# Tuning a helical minibinder against a DUF4625 domain

A lone histidine marks one loop of the binding site on the target, a DUF4625 domain-containing protein from Hymenobacteraceae. The site also includes a second loop and neighboring strands, and an 80-residue minibinder meets it with two helices. Every structure and binding outcome here is computed by a prediction model, not measured.

Target sequence: MKLKYSSKLFLSLVGAAFLLMSCEKEDAMVVDRVISPVLVTVAGSAFTAAEPVNVTATIYELDKSGLLDHTVGIDSIPLSNLAIKVKLNATTLADLTTDQKGKVIITKTWSELGLAAPKAGNTVNIEFSGSHKGQAFTKPARVQVK

Starting binder: QSAYRRWLRFMRRYLRRLRQLEQAQQQFEQLQQQQQQQGQGEQQQQQLQQLRRRIRQYHEEINDLEEEYIRDQKELAAAQ

The predicted pose of the binder on its target:
Amino acid sequence: MKLKYSSKLFLSLVGAAFLLMSCEKEDAMVVDRVISPVLVTVAGSAFTAAEPVNVTATIYELDKSGLLDHTVGIDSIPLSNLAIKVKLNATTLADLTTDQKGKVIITKTWSELGLAAPKAGNTVNIEFSGSHKGQAFTKPARVQVK
Amino acid sequence: QSAYRRWLRFMRRYLRRLRQLEQAQQQFEQLQQQQQQQGQGEQQQQQLQQLRRRIRQYHEEINDLEEEYIRDQKELAAAQ
């Protein structure tokens, strides 16, 4: 039938157009020119298959104004009330807000992290991200089944 | 004594990484300006991606040095 062949030809032409648009995808490369004044520390790296994963991230702003004085060095100031996104690959696991000590806590089962049958030695990488004073930051965290 | 030696070791590594980062950023900027004037070449795109990955790696190494030093500062303060 004429319509049947026309539909397949039309879909092929549309597909080719999408491929051409994808091939001309703009590749805007951006690099950070400023070292982030934000430090993220992570606690909780290994858990048994029978217990949930409980990871704590602590977010600090770094004051480096005294860096050249060895008695002062770097001062770490907890960032409270800061929005933090936790991801597993492209999936958002949680949207959290730091407490007065700069902490966020995420608790997930191994199944929620993509391991339906967790086995010793398995690992999962999650990612903490946020923004402070217009600067984005990202901290990976690896958790392991022990 | 111990605090000063730890600070010196940190500062030496920290300043070295800062110089490496600055140099990589300058190289990235120069190559990016060439790309704008001459258009996008496949070889230039690969070089820009390599520099971007290197810059990210330097940022990560600098953050690791900062975390290590801050941990050392807190441990030393707790011991006194």

Each step mutates the reference, meaning the best binder so far, and is compared with it.

## Step 1: I62V/E67Y

Does I62V/E67Y sacrifice predicted binding strength?

Prediction: Yes, strength is sacrificed. On helix 2, the shorter Val62 loses hold of target Ile35. Tyr67 still rests on target Leu39 and Thr41 but cannot replace glutamate's salt bridge to target Lys139. The pose shifts, and helix 1 loses contacts too. Either mutation could be responsible.

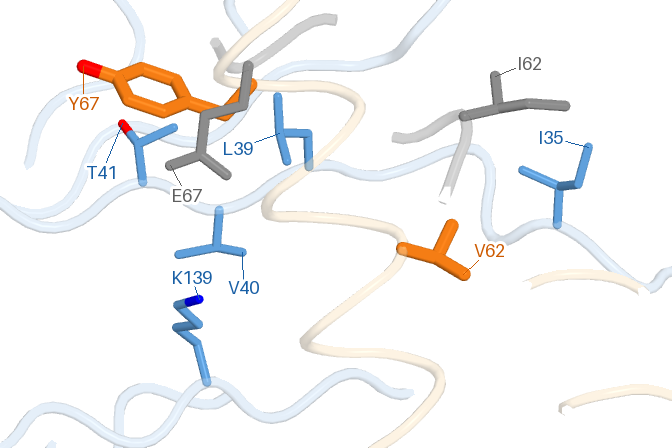
I62V/E67Y near target Ile35, Leu39, Thr41 and Lys139, with old side chains gray, new ones orange and target residues blue. Only one of the repeated predictions is pictured each time, with dashes for its possible hydrogen bonds; only those that persist from model to model count as bonds in the text.

## Step 2: F28L/E67D/I70F

Would F28L/E67D/I70F be expected to bind more weakly than the reference, or more strongly?

Prediction: Far more weakly, most likely. No reliable pose emerges, so explanations are tentative. Leucine may cover target Met29 and Val31 less well than Phe28, aspartate may fall short of target Lys139, and phenylalanine may crowd target Leu62 and Ile74.

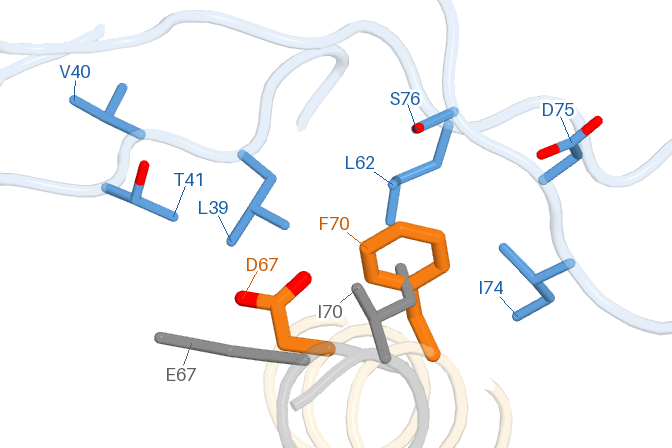
E67D and I70F near target Leu39, Thr41, Leu62 and Ile74.

## Step 3: H59Y/E67V/K74R

Does H59Y/E67V/K74R strengthen the modelled binding?

Prediction: No, binding gets weaker. His59 hydrogen-bonds to the backbone of target Asp32 and contacts Ile35, whereas Tyr59 meets only Val34, in a shifted pose. Val67 forfeits the salt bridge, and Arg74 moves its hydrogen bond from target Tyr60 to Ser76. The lost polar anchors plausibly explain the decline.

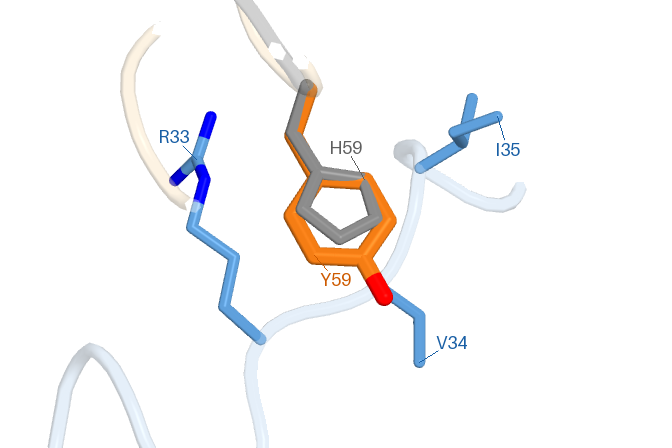
H59Y beside target Arg33, Val34 and Ile35, with the old binder laid onto the new pose.

## Step 4: Q25L/E29D

Could you check whether Q25L/E29D gives the target a stronger predicted partner?

Prediction: Yes, a stronger partner, and it becomes the reference. On helix 1, Leu25 trades glutamine's hydrogen bond to the backbone of target Asp32 for packing against target Arg33, while Asp29 keeps the salt bridge to that arginine. The pair may suit both arginine's greasy stem and its charged tip, though neither mutation is tested alone.

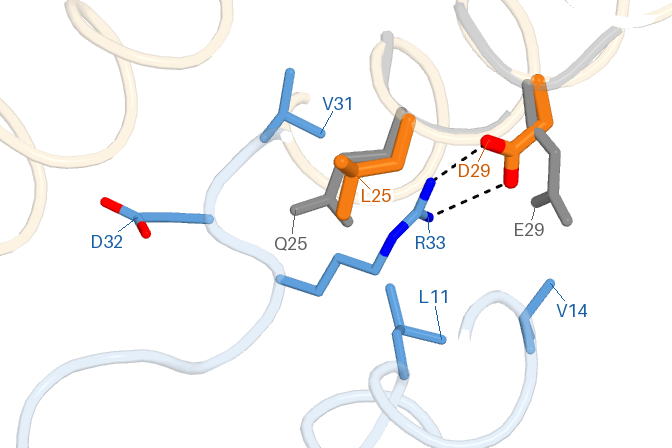
Q25L/E29D near target Val31, Asp32 and Arg33, with the old binder laid onto the new pose.

## Step 5: F10Y/L18H/L48F

Is F10Y/L18H/L48F predicted to be a stronger binder?

Prediction: No, it is a much weaker one. Tyr10 and His18 keep their predecessors' partners, target Ile74 and Ile35, but Phe48 leaves target Met29, and binder Gln73 loses its hydrogen bond to the target backbone. Polar histidine may suit Ile35 poorly, yet the contacts hardly explain so large a drop.

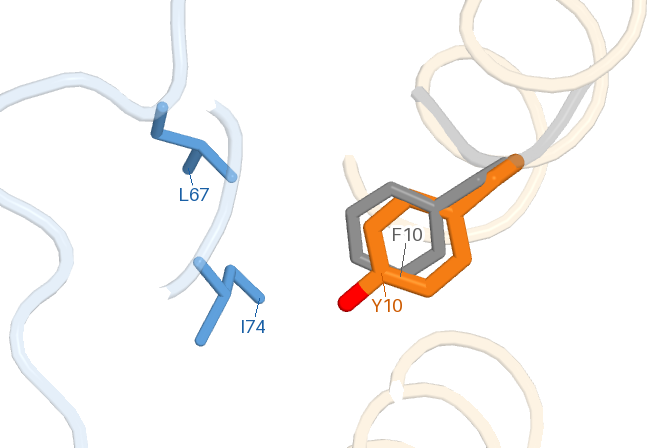
F10Y beside target Leu67 and Ile74.

## Step 6: I70V

Does I70V retain, exceed or fall short of the reference's predicted binding?

Prediction: It exceeds it and is carried forward. Ile70 lies against target Leu62, Ile74 and Ser76, while the smaller valine sits against Leu39 and Ile74. Binder Lys74 now packs on target Tyr60 and hydrogen-bonds to Ser76 instead. Removing a methyl group may let helix 2 settle more comfortably onto the strands.

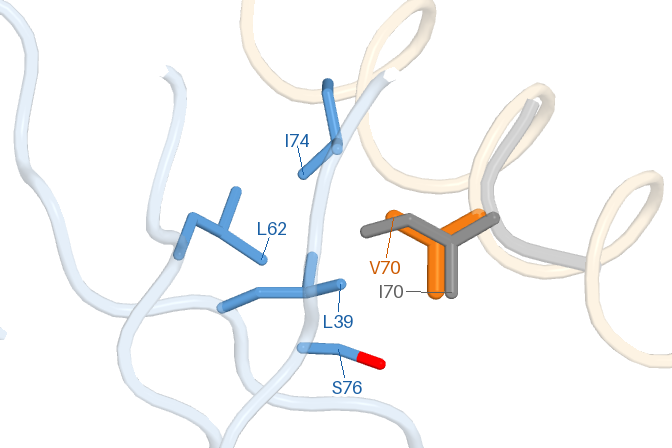
I70V among target Leu39, Leu62, Ile74 and Ser76.

## Step 7: R5Q/R6I/N63Q

Does R5Q/R6I/N63Q cost any predicted binding strength?

Prediction: No, strength improves, making this the new reference. Binder positions 5 and 6 have no lasting target contact before or after. Asn63 grazes target Ile35, and Gln63 merely grazes Ser36 and Leu39. The contacts do not explain the gain.

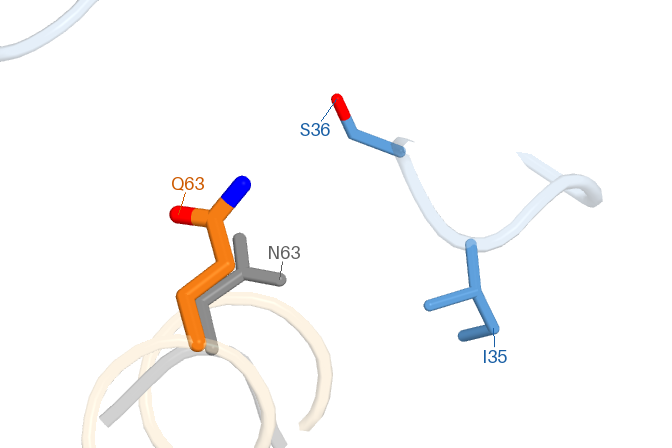
N63Q near target Ile35 and Ser36.

## Step 8: F10W/R52L

Would F10W/R52L be expected to bind more weakly or more strongly?

Prediction: More weakly, most likely. Trp10 moves from target Ile74 to Leu67, and Leu52 exchanges target Met29 and Val31 for Val30. The pose shifts, and despite some new contacts, binder Trp7 loses its hydrogen bond while Leu18 and Leu25 lose their packing. The larger ring may displace helix 1.

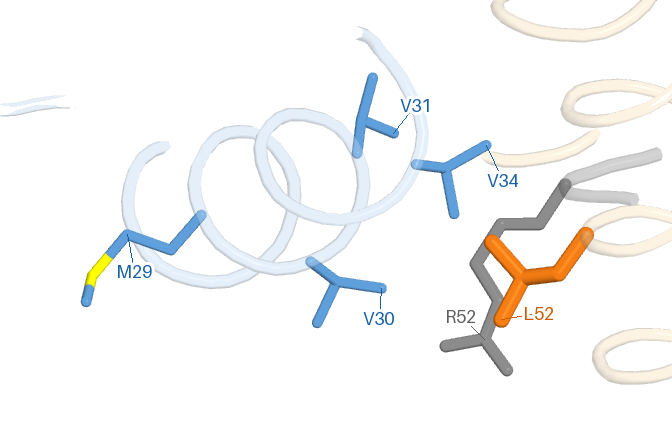
R52L near target Met29, Val30, Val31 and Val34.

## Step 9: F10Y/R52F/E66D

Does F10Y/R52F/E66D strengthen the modelled binding?

Prediction: No, binding stays about the same, and the reference stands. Tyr10 keeps target Ile74, adds Leu67 and hydrogen-bonds to Lys64. Phe52 covers target Met29 through Val31, and Asp66 preserves the salt bridge to Lys64. Binder Gln32 and Gln73 lose their hydrogen bonds to the target backbone, perhaps offsetting the gains.

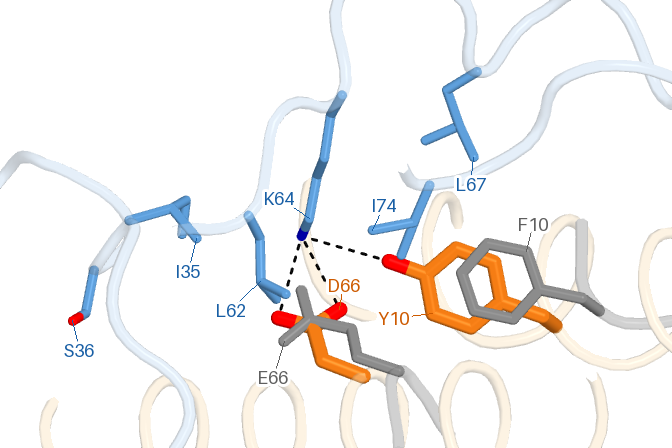
F10Y and E66D near target Leu62, Lys64, Leu67 and Ile74.

## Step 10: I55V/K74V

Could you check whether I55V/K74V makes a stronger predicted partner?

Prediction: No, a weaker one. Ile55 packs against target Val31, which Val55 only brushes. Val74 gives up lysine's contacts with target Tyr60 and Ser76. Both replacements seem too short to reach their partners well.

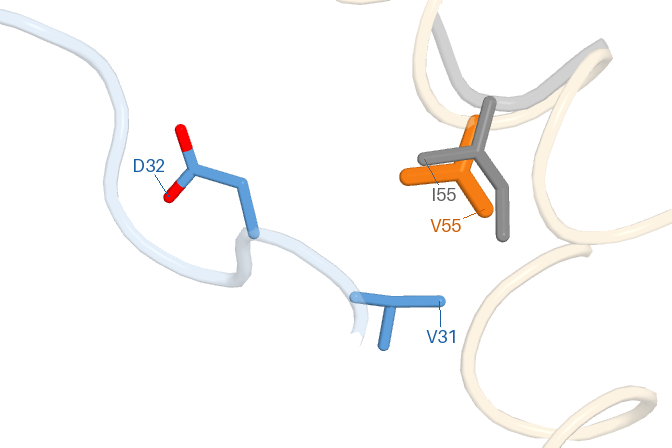
I55V beside target Val31 and Asp32.

## Step 11: L21M

Is L21M predicted to be a stronger binder?

Prediction: No, it binds about as well and is not kept. Flexible Met21 packs against target Ile35, which Leu21 only skims, but binder Leu18 loses that same partner. One hydrophobic contact apparently replaces another.

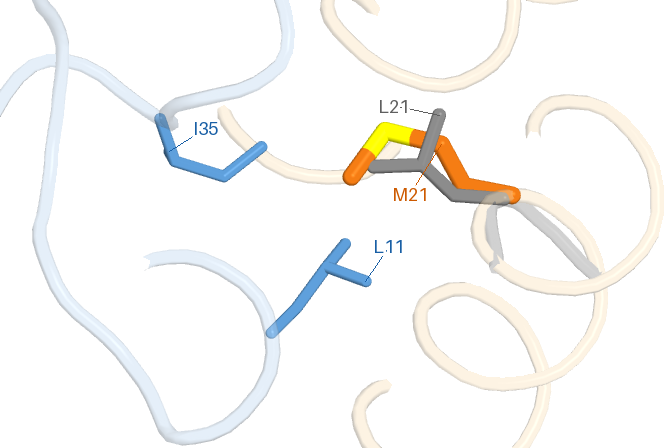
L21M near target Leu11 and Ile35, with the old binder laid onto the new pose.

## Step 12: Q63H/E66K/Y69R

Does Q63H/E66K/Y69R retain, exceed or fall short of the reference's predicted binding?

Prediction: It falls far short, and the model cannot place it with confidence. In the reference, Glu66 pairs with target Lys64, Tyr69 lies on target Gly73 and Ile74, and Gln63 makes only glancing contact. Two new positive charges near that lysine may be repelled, though no mutation is isolated.

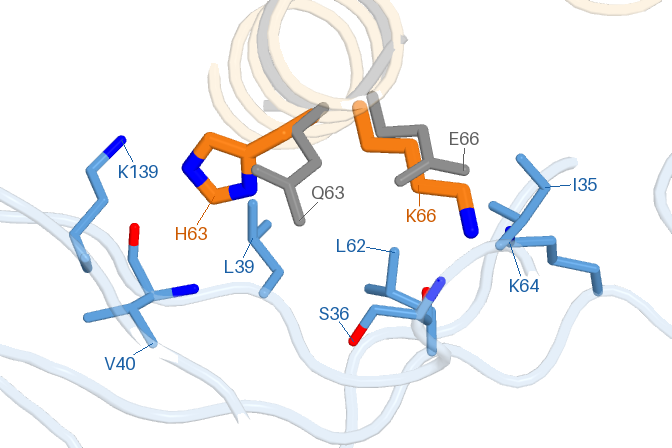
Q63H and E66K near target Ser36, Leu39, Leu62 and Lys64, with the variant laid onto the earlier pose.

## Step 13: E66D

Does E66D sacrifice predicted binding strength?

Prediction: No, strength is preserved, though the reference stays. Like glutamate, Asp66 packs against target Leu62 and forms a salt bridge with Lys64. This spot appears to accept either length of acid.

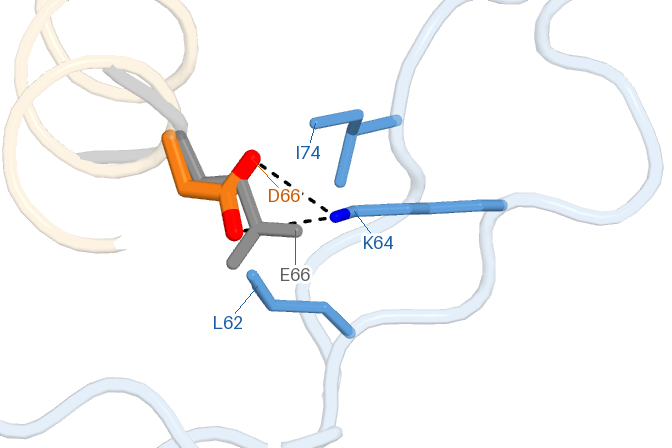
E66D near target Leu62, Lys64 and Ile74, with the old binder laid onto the new pose.

## Step 14: W7F/L48Y/V70W

Would W7F/L48Y/V70W be expected to bind more weakly or more strongly?

Prediction: More weakly, most likely. Phe7 keeps target Leu68 and His70 but lacks tryptophan's ring NH for bonding to the Leu67 backbone. Tyr48 stays on target Met29. Trp70 spreads onto target Thr41, Tyr60 and Ser76, while binder Phe10, Tyr14 and Leu18 lose earlier interactions. Bulk at position 70 may unseat helix 1, or the missing bond may matter more.

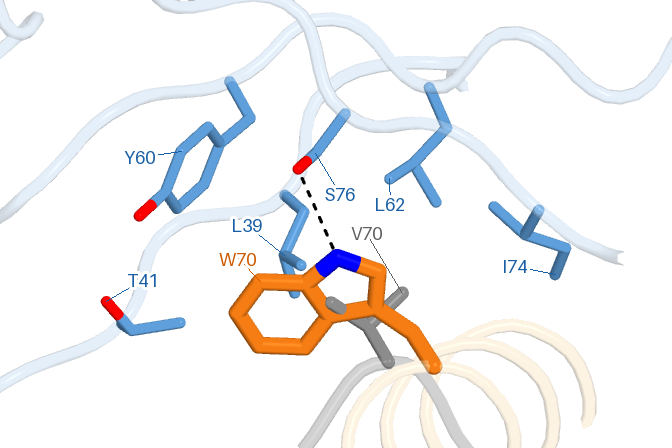
V70W among target Leu39, Thr41, Tyr60, Leu62, Ile74 and Ser76.

## Step 15: W7T/M11Y/K74L

Does W7T/M11Y/K74L strengthen the modelled binding?

Prediction: No, binding gets much weaker. Thr7 retains only target His70, and Leu74 loses target Ser76 and scarcely reaches Tyr60. Tyr11 extends beyond methionine's contact with target Leu67 to Leu68 and His70, bonding to the Leu68 backbone. That apparently cannot make up for the tryptophan and lysine.

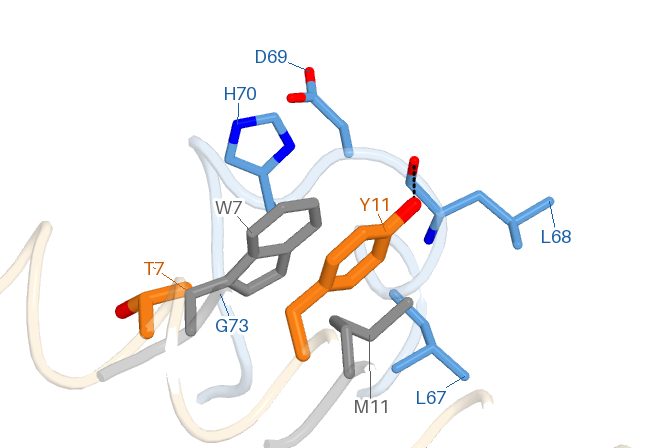
W7T and M11Y beside target Leu67, Leu68 and His70.

## Step 16: L48V/R52I

Could you check whether L48V/R52I makes a stronger predicted partner?

Prediction: No, an equivalent one, so the reference stands. Both positions let go of target Met29, as does the hydrogen bond from binder Gln32, while Ile52 keeps target Val31. These Met29 contacts seem to contribute little.

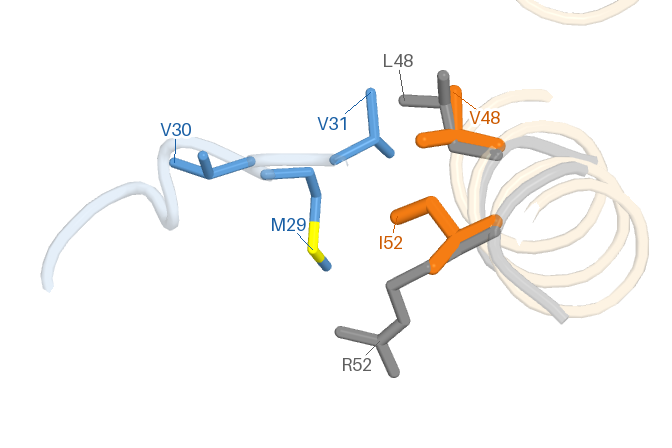
L48V/R52I near target Met29, Val30 and Val31.

## Step 17: A3I/E66M

Is A3I/E66M predicted to be a stronger binder?

Prediction: No, it binds about as well and is not kept. Ile3, like alanine, just brushes target His70. Met66 replaces the salt bridge with packing on target Leu62, Lys64 and Ile74. Binder Tyr14 loses its bond to Lys64, while Gln63 gains bonds to the target backbone. A negative charge at position 66 thus appears dispensable.

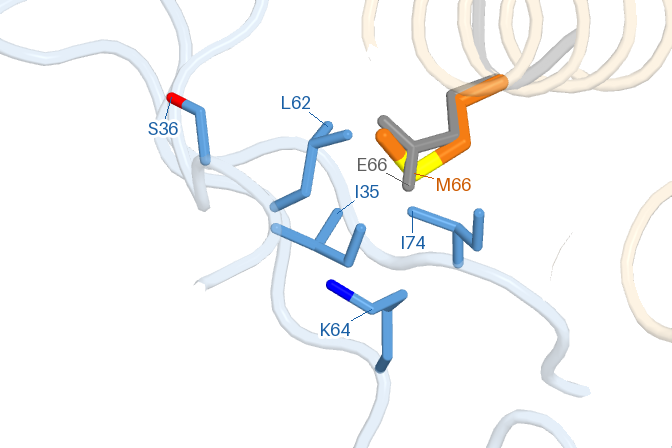
E66M among target Leu62, Lys64 and Ile74.

## Step 18: L48A

Does L48A retain, exceed or fall short of the reference's predicted binding?

Prediction: It retains it, leaving the reference unchanged. Ala48 hardly reaches target Met29, and binder Gln32 again loses its hydrogen bond there. This single mutation supports the inference that leucine's packing here is optional.

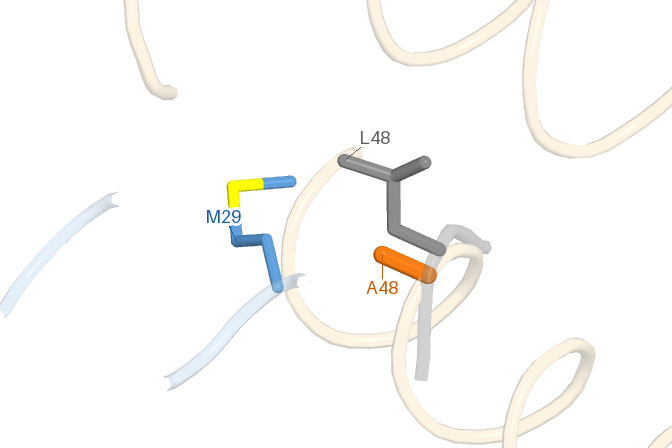
L48A beside target Met29.

## The final design

The best design comes from step 7 and carries R5Q/R6I/Q25L/E29D/N63Q/I70V. It is predicted to bind far better than the starting binder, with a confidently modelled interface.

Final binder: QSAYQIWLRFMRRYLRRLRQLEQALQQFDQLQQQQQQQGQGEQQQQQLQQLRRRIRQYHEEIQDLEEEYVRDQKELAAAQ

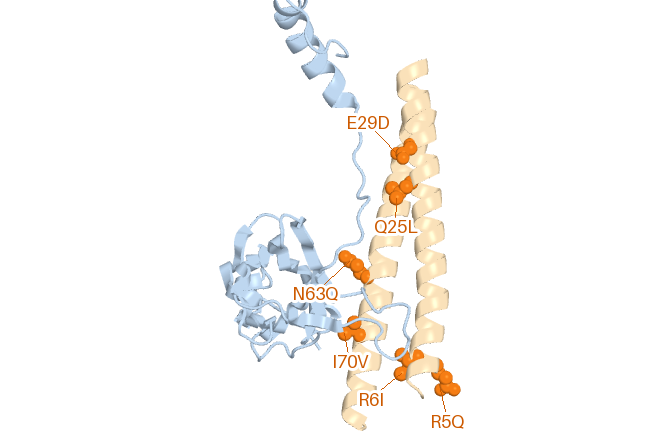
The final complex, with the target pale blue, the binder pale orange and side chains that differ from the start as orange spheres.

## What this target wants

On helix 1, the predictions favor Trp7, which both packs against the target's His70 loop and bonds to its backbone. They favor phenylalanine at 10 for target Ile74, leucine at 18 for target Ile35, and Leu25 with Asp29 around target Arg33.

On helix 2, they favor isoleucines at 55 and 62 for target Val31 and Ile35, His59 for the target's Asp32 backbone, and Glu67 for target Lys139. Position 70 does best with compact valine, and position 74 with a long, polar-tipped lysine reaching target Tyr60 and Ser76. Binder positions 21, 48 and 52 allow some freedom, and 66 accepts either acid or methionine.

Variants fare worse when they put large aromatics at 70, add positive charge at 66 and 69, shorten 55, 62 or 74, or replace Trp7 or Glu67. These warnings all come from combined mutations, so individual blame remains uncertain. Overall, the predictions favor side chains that fit while preserving the contacts of both helices, and extra contacts alone do not ensure a gain.